Binder design against a PF08876 domain protein from Bacteriovoracales

A phenylalanine projects from a helix in the middle of the binding site on this target, a PF08876 domain protein from Bacteriovoracales. Nearby, a second phenylalanine and a tyrosine form another aromatic patch. The starting design is a 70-residue minibinder of three helices. All structures and binding effects here are computed rather than measured, and they may be mistaken.

Target sequence: MTDERTSIILETSLQSFFYDELQSVNRKSSSPLPNETIFYSSLVMDKFIHAKEYFEVVEGKVREKTLGLKLLETHHLESRKRKVALQDIGDTALMLCGYFSDSVNEKIVDVKYYHDVGMSAYGQLNSLVTSFYDVQYFYKKLATQFNMLTRLIQIVQSSQSSNSSQDKQDAIYIINNAS

Starting binder sequence: MSRKISDEEKEEIIEEGINLLKLQIKRNGSSEGITEDFVKLIAKVVLDKYDVEDEEFARELFDRLMEVVR

Modelled complex:
């Protein structure tokens, strides 16, 4: 059981795994999100799974203040750094509202706060993208679709937890320790 | 600054972008649904991974990726 699961997981990227899981749920939605939104979300999930220790919340109150304060502080950053910071804030909020939503709710932190921060970060990022390699319209799409996207991520996380606790825990441990 | 890249690094970045795009095409079963914005997103992802901020190279990368989608 775990050996075959381990071998398969080690052979494929986490991004591809999350992409397939998100698309499986997305196809069942009455309003499926665009492929590029699902692809982006799988990249975010891959990034944040590797940073699990960073996401272990010591104090939910501290994290909440830090993210909102980071958003305000971006106004003082030069353009390149501001774009990077806004994307990071949006991606962080997306994961807090989606994949780690149970932890957020337990700490009596208003999930709507993270939704508002994430939507604002992506919206502001969309207003700043002016270079060729930025995807200007894309970040407006992320902001508009934020709530639906967090629900897709929540469903993926929930199915990982409920289908087989041992199999899911083994996959998560291997993913977290693959480096 | 990590933006300065050698020709060898440029080819490495292009190869990674092409591989990532081909994986997405294979998963979709065709290049249908691979929009211009999707290709730009892949380009951005690879450029960010290598910490590259070079407009001319970004256009070269995008053009090379679009050849895959056609």
């Amino acid at each position: 059981m775990t050996d075959e699961r381990t071998s398969i997981i080690l052979e494929t990227s986490l991004q591809s795994f999350f992409y397939d899981e998100l698309q499986s749920v997305n196809r069942k939605s009455s309003s499926p999100l665009p492929n590029e939104t699902i692809f982006y979300s799988s990249l975010v999930m891959d990034k944040f799974i590797h940073a699990k220790e960073y996401f272990e919340v010591v104090e939910g109150k501290v994290r909440e203040k830090t993210l909102g304060l980071k958003l305000l502080e971006t106004h003082h950053l030069e353009s390149r750094k501001r774009k990077v910071a806004l994307q990071d804030i949006g991606d962080t909020a997306l994961m807090l509202c989606g994949y780690f939503s149970d932890s957020v709710n337990e700490k009596i932190v208003d999930v709507k706060y993270y939704h508002d921060v994430g939507m604002s970060a992506y919206g502001q990022l969309n207003s700043l993208v002016t270079s060729f390699y930025d995807v200007q319209y894309f970040y407006k799409k992320l902001a508009t679709q934020f709530n639906m996207l967090t629900r897709l991520i929540q469903i993926v996380q929930s199915s990982q937890s409920s289908n087989s606790s041992q199999d899911k825990q083994d996959a998560i441990y291997i993913i977290n320790n693959a480096s | 600054m990590s933006r300065k890249i050698s020709d060898e690094e440029k080819e490495e970045i292009i190869e990674e972008g092409i591989n990532l795009l081909k994986l997405q095409i294979k998963r979709n079963g065709s290049s249908e649904g691979i929009t211009e914005d999707f290709v730009k997103l892949i380009a951005k992802v690879v450029l960010d991974k290598y910490d590259v901020e070079d407009e001319e190279f970004a256009r070269e990368l995008f053009d090379r990726l679009m050849e895959v989608v056609r």

The central phenylalanine is target F39, met by binder Q24, F38, L41 and I42. The second patch, target F132 and Y133, faces binder helices 2 and 3. Each mutant is built on and compared with the template, the best design so far.

1. Computed for R59K: essentially unaltered binding to the target. Arginine and lysine at this helix 3 position both lie against target F132, probably because each offers the ring a long hydrocarbon stem. Binder E55 loses its hydrogen bond to the F132 backbone at no evident cost. The starting design remains the template.

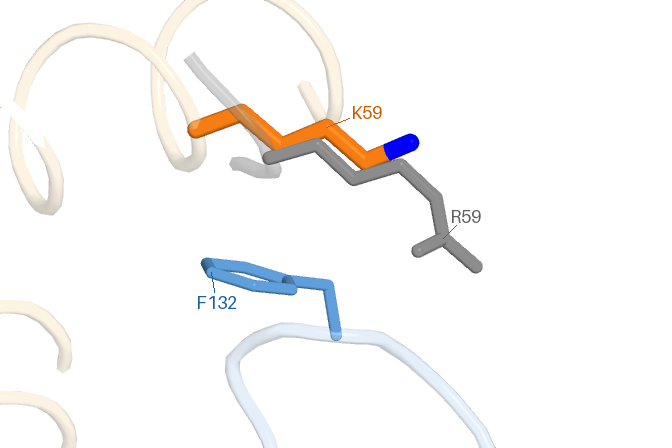
R59K beside target F132, with the old side chain in gray, the new one in orange and target residues in blue. Each close-up shows one of several predicted models, with close polar atoms joined by dashes; only those that persist from model to model count as bonds in the text.

2. Here L47D lowers predicted binding. The helix 2 leucine rests on target Y133, and aspartate keeps that contact, but a carboxylate is probably a poor replacement for hydrocarbon against a ring. Binder A43 and A58 make new contacts with Y133, while binder E55 lets go of target F132. The swap is dropped.

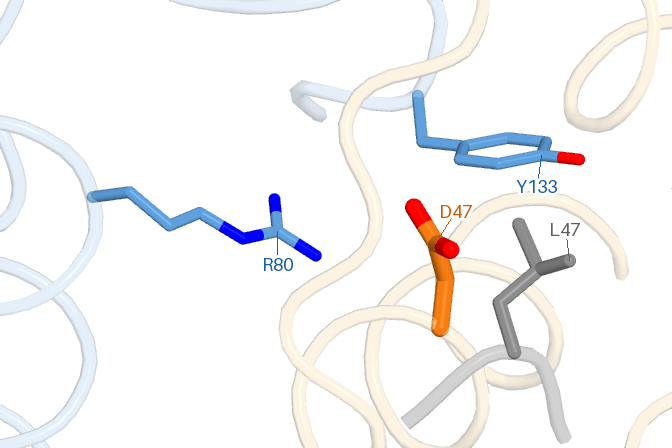
L47D with target R80 and Y133.

3. Predicted binding to the target after A58F: reduced. Both side chains touch target Y133 from helix 3, but in the mutant, binder K40 and F62 lose target F132 and binder E55 loses its hydrogen bond to that residue's backbone. The added ring seems too bulky, prying its neighbors off the patch. Alanine stays.

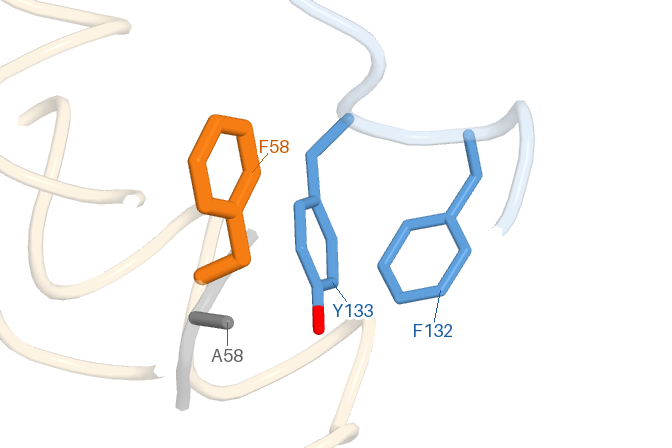
A58F with target F132 and Y133.

4. Carrying L20V, the binder is expected to attach to the target more firmly. The helix 1 leucine only grazes target F39, whereas valine settles against both F39 and target L10. The shorter side chain may let the helix sit more snugly. Elsewhere, binder K44 takes over from D37 in touching target V135, and binder E55 slips off target F132. This mutant becomes the template.

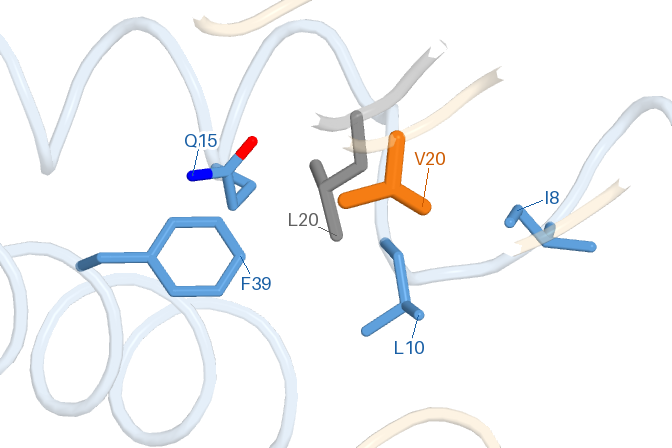
L20V with target I8, L10, Q15 and F39.

5. Computed for A43V: little change in binding. Alanine on helix 2 has no lasting contact with the target, while valine reaches target Y133. Binder K44 trades its contact with target V135 for a hydrogen bond to target Y139, and binder D37 and K49 also gain contacts. These additions do not explain the flat result, and the swap is not kept.

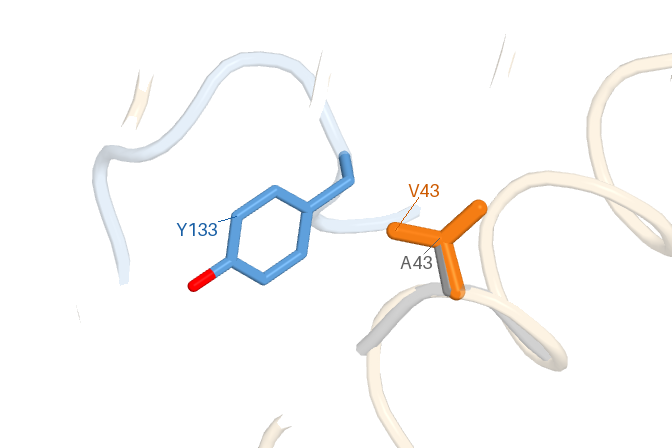
A43V with target Y133.

6. Together, D37E and K40Q raise predicted binding. Both sit on helix 2. The longer glutamate forms a salt bridge with target K141, although, like the aspartate, it lies near the negative charge of target E36. Lysine 40 only skims target F132 and Y133, whereas neutral glutamine nestles against target F132 and V135. Binder K44 also gains a hydrogen bond to target Y139. Either swap could account for the gain, and both enter the template.

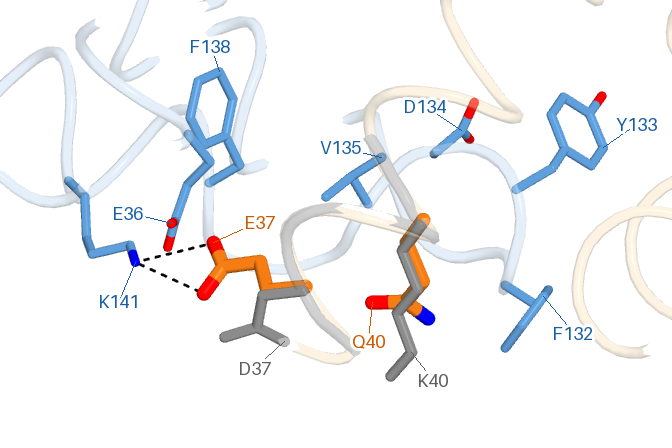
D37E and K40Q with target E36, F132, Y133, D134, V135, F138 and K141.

7. Predicted binding after E37Y, I42H, E55Q and R59L: greatly reduced, with no reliable placement of the binder on the target. In the template, binder E37 pairs with target K141, I42 touches target F39, E55 touches target S131 and Y133, and R59 touches target F132. A polar histidine may suit the F39 contact poorly, but the loss cannot be assigned to one swap. All are discarded.

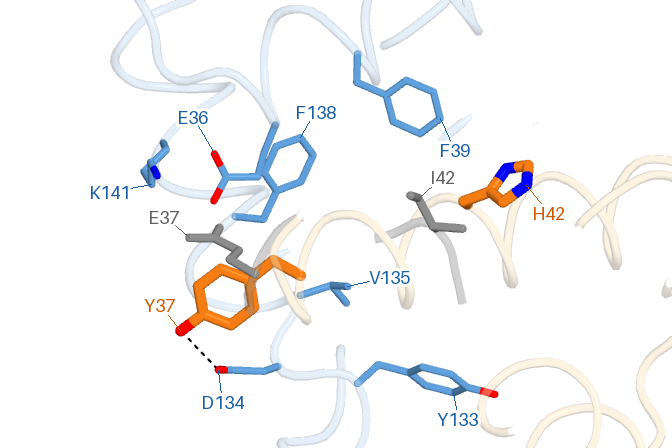
E37Y and I42H with target E36, F39, Y133, D134, V135, F138 and K141.

8. Carrying E12A and K44L, the binder is expected to attach far less firmly. Position 12 on helix 1 makes no steady target contact in either form. Lysine 44 on helix 2 hydrogen-bonds to target Q87 and Y139 and lies along target V135 and Y139; leucine, with no polar tip, keeps only a nonpolar contact with Y139. Binder E37 also loses its salt bridge, and binder G33 its backbone hydrogen bond to target N35. K44L is the likelier cause, though it is not tested alone. The template stands.

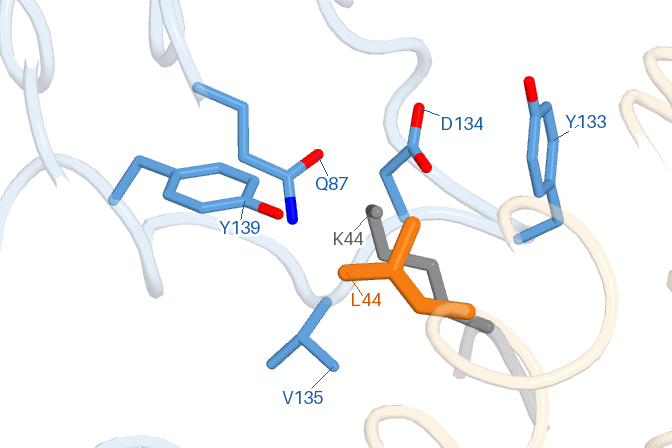
K44L with target Q87, Y133, D134, V135 and Y139.

9. Computed for Q24M: tighter binding to the target. Glutamine on helix 1 touches target F39, while methionine touches both F39 and target Y19. A flexible, nonpolar side chain plausibly suits two aromatic rings better than an amide does. Binder L41 also gains contact with F39, and binder Q40 and D48 form hydrogen bonds to the target's F132 backbone and Y133, respectively. Q24M joins the template.

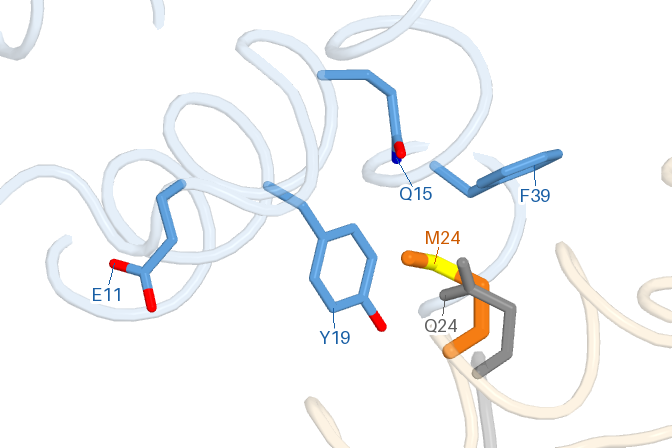
Q24M with target E11, Q15, Y19 and F39.

10. Here T35S keeps predicted binding steady. In the loop before helix 2, threonine brushes target E36, and serine forms a hydrogen bond to it. Such a bond may gain little if it merely replaces one with water. Threonine is retained.

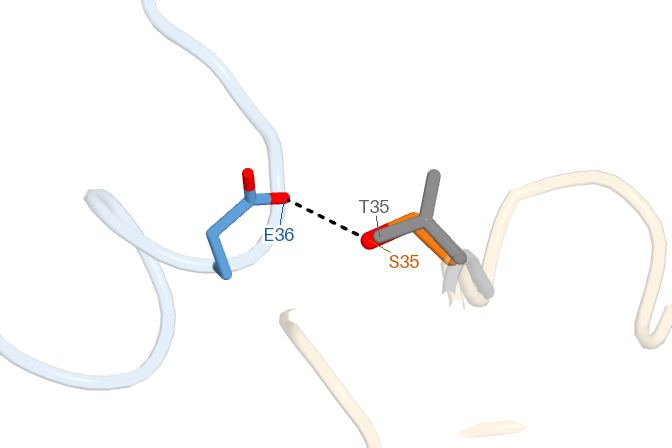
T35S with target E36.

11. Predicted binding after G33A and T35S: about the same. Loop residue 33 bonds to target N35 through its backbone, which alanine does as well as glycine. This time serine 35 only brushes target E36, so its hydrogen bond appears fragile. Binder N28 gains contact with target Y19, while binder Q40 loses its bond to the target F132 backbone. Neither swap is kept.

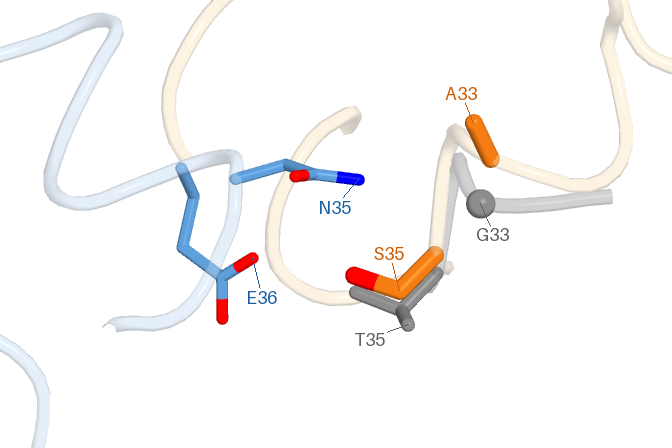
G33A and T35S with target N35 and E36.

12. Carrying V20L, F38Q, I42Y and L47M, the binder is expected to attach much less firmly, and no dependable complex emerges. Binder V20, F38 and I42 all touch target F39 in the template, and L47 touches target Y133. The mutant undoes a favorable swap at 20, replaces a ring with an amide at 38 and adds bulk at 42. Disturbing so much around F39 is a plausible cause, though no swap is isolated. The template is unchanged.

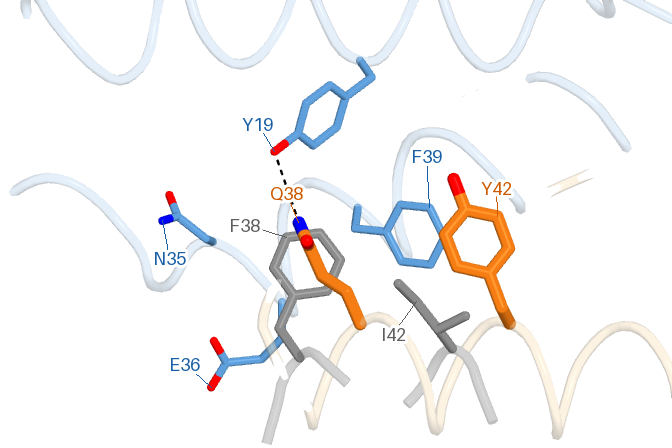
F38Q and I42Y with target Y19, N35, E36 and F39.

13. Computed for L23Y: weaker binding to the target. Leucine on helix 1 makes only glancing contact with target Q15 and S16. Tyrosine touches target I9, L10 and S16 and hydrogen-bonds to S16, while binder E16 bonds to target S7 and the I8 backbone. The contacts grow and so do not explain the loss. Leucine stays.

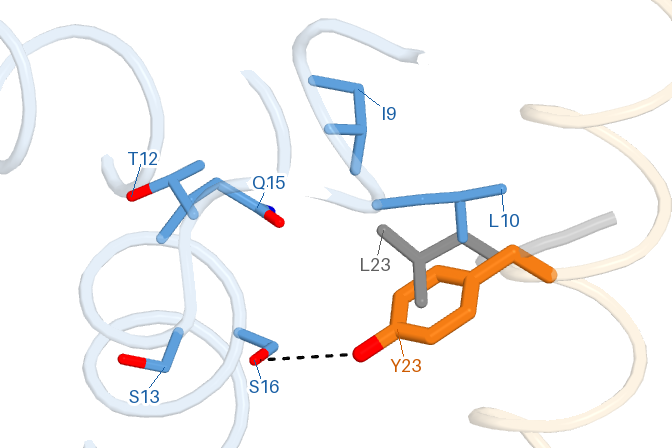
L23Y with target I9, L10, T12, S13, Q15 and S16.

14. In combination, N19I, L23D, A58S and R59K raise predicted binding. Aspartate 23 turns a glancing contact into a hydrogen bond with target S16. Tyrosine makes such a bond too, so any benefit probably also depends on aspartate's size or charge. Residue 19 on helix 1 has no steady target contact before or after, serine 58 stays small against target Y133, and lysine 59, which changes little alone, stays on target F132. The gain belongs to the set, and all four enter the template.

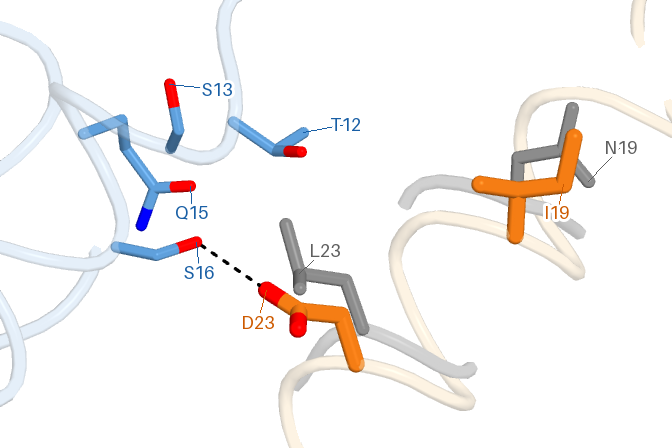
L23D and N19I with target T12, S13, Q15 and S16.

15. Predicted binding after V20I, E37Y, F38M and K44R: roughly unchanged. Isoleucine 20 loosens the contact with target F39. Tyrosine 37 gives up both the salt bridge to target K141 and the like-charge encounter with target E36, and lies against those residues, V135 and F138. Methionine 38 keeps the phenylalanine's contacts with target N35, E36 and F39 and adds target Y19. At 44, lysine now lies along target Y133, D134 and V135, whereas arginine hydrogen-bonds to Y133 and pairs with D134. Gains and losses may cancel, and the set is left out.

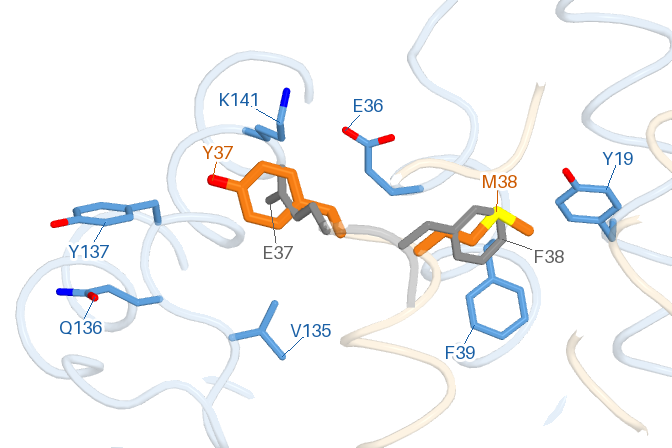
E37Y and F38M with target Y19, E36, F39, V135, Q136, Y137 and K141.

16. Carrying V20K, the binder is expected to attach with about equal firmness. Valine touches target F39, while lysine instead hydrogen-bonds to target Q15 and S16. Binder N28 and F38 gain contact with target Y19, and binder L41 loses target Y40. Position 20 apparently can serve either the aromatic ring or the polar surface beside it. Valine remains.

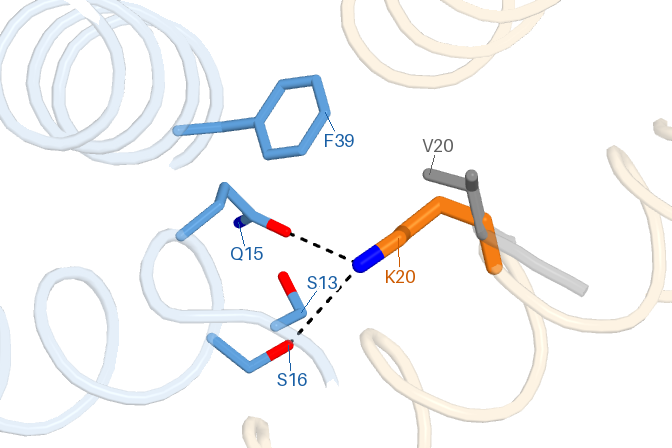
V20K with target S13, Q15, S16 and F39.

17. Computed for E55D: practically unaltered binding. On helix 3, both acids hydrogen-bond to the backbone of target F132 and Y133 and touch F132. The shorter side chain evidently reaches the same partners, and the template keeps glutamate.

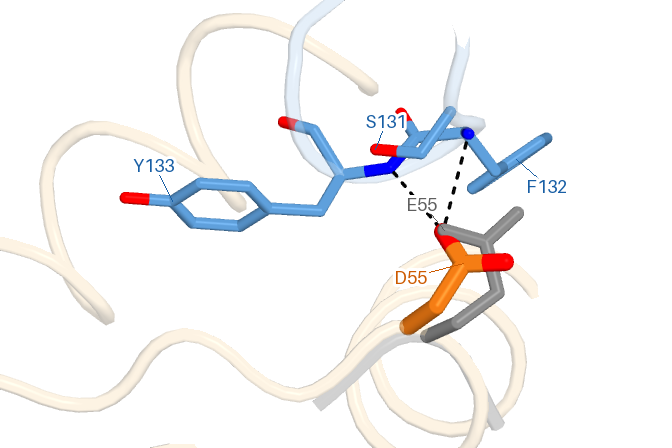
E55D with target S131, F132 and Y133.

The best design is mutant 14, which carries N19I, L20V, L23D, Q24M, D37E, K40Q, A58S and R59K. It is predicted to bind far better than the starting design, with a confidently modelled interface.

Final binder sequence: MSRKISDEEKEEIIEEGIIVLKDMIKRNGSSEGITEEFVQLIAKVVLDKYDVEDEEFSKELFDRLMEVVR

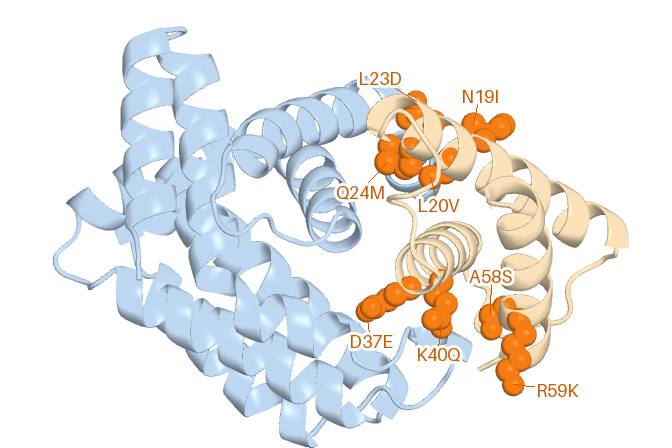
The final complex, with the target in pale blue, the binder in pale orange and side chains that differ from the start as orange spheres.

The predictions favor a nonpolar collar around target F39, made of binder V20, M24, F38, L41 and I42, with the methionine also reaching target Y19. Lysine is an even trade at 20, and methionine appears tolerable at 38. At target F132 and Y133, they favor leucine at binder 47, a small residue at 58 and arginine or lysine at 59, supported by Q40 and F62. Either acid at binder 55 can bond to the target backbone there.

Around these patches, the favored design places polar partners: binder D23 at target S16, R27 at target D20, E37 at target K141, and D51 and E53 at target R80. Binder 44 appears to need a long, basic side chain. The predictions disfavor aspartate at 47 and large rings at 23 or 58. Less certainly, because other swaps accompany them, they warn against leucine at 44, glutamine at 38, and histidine or tyrosine at 42.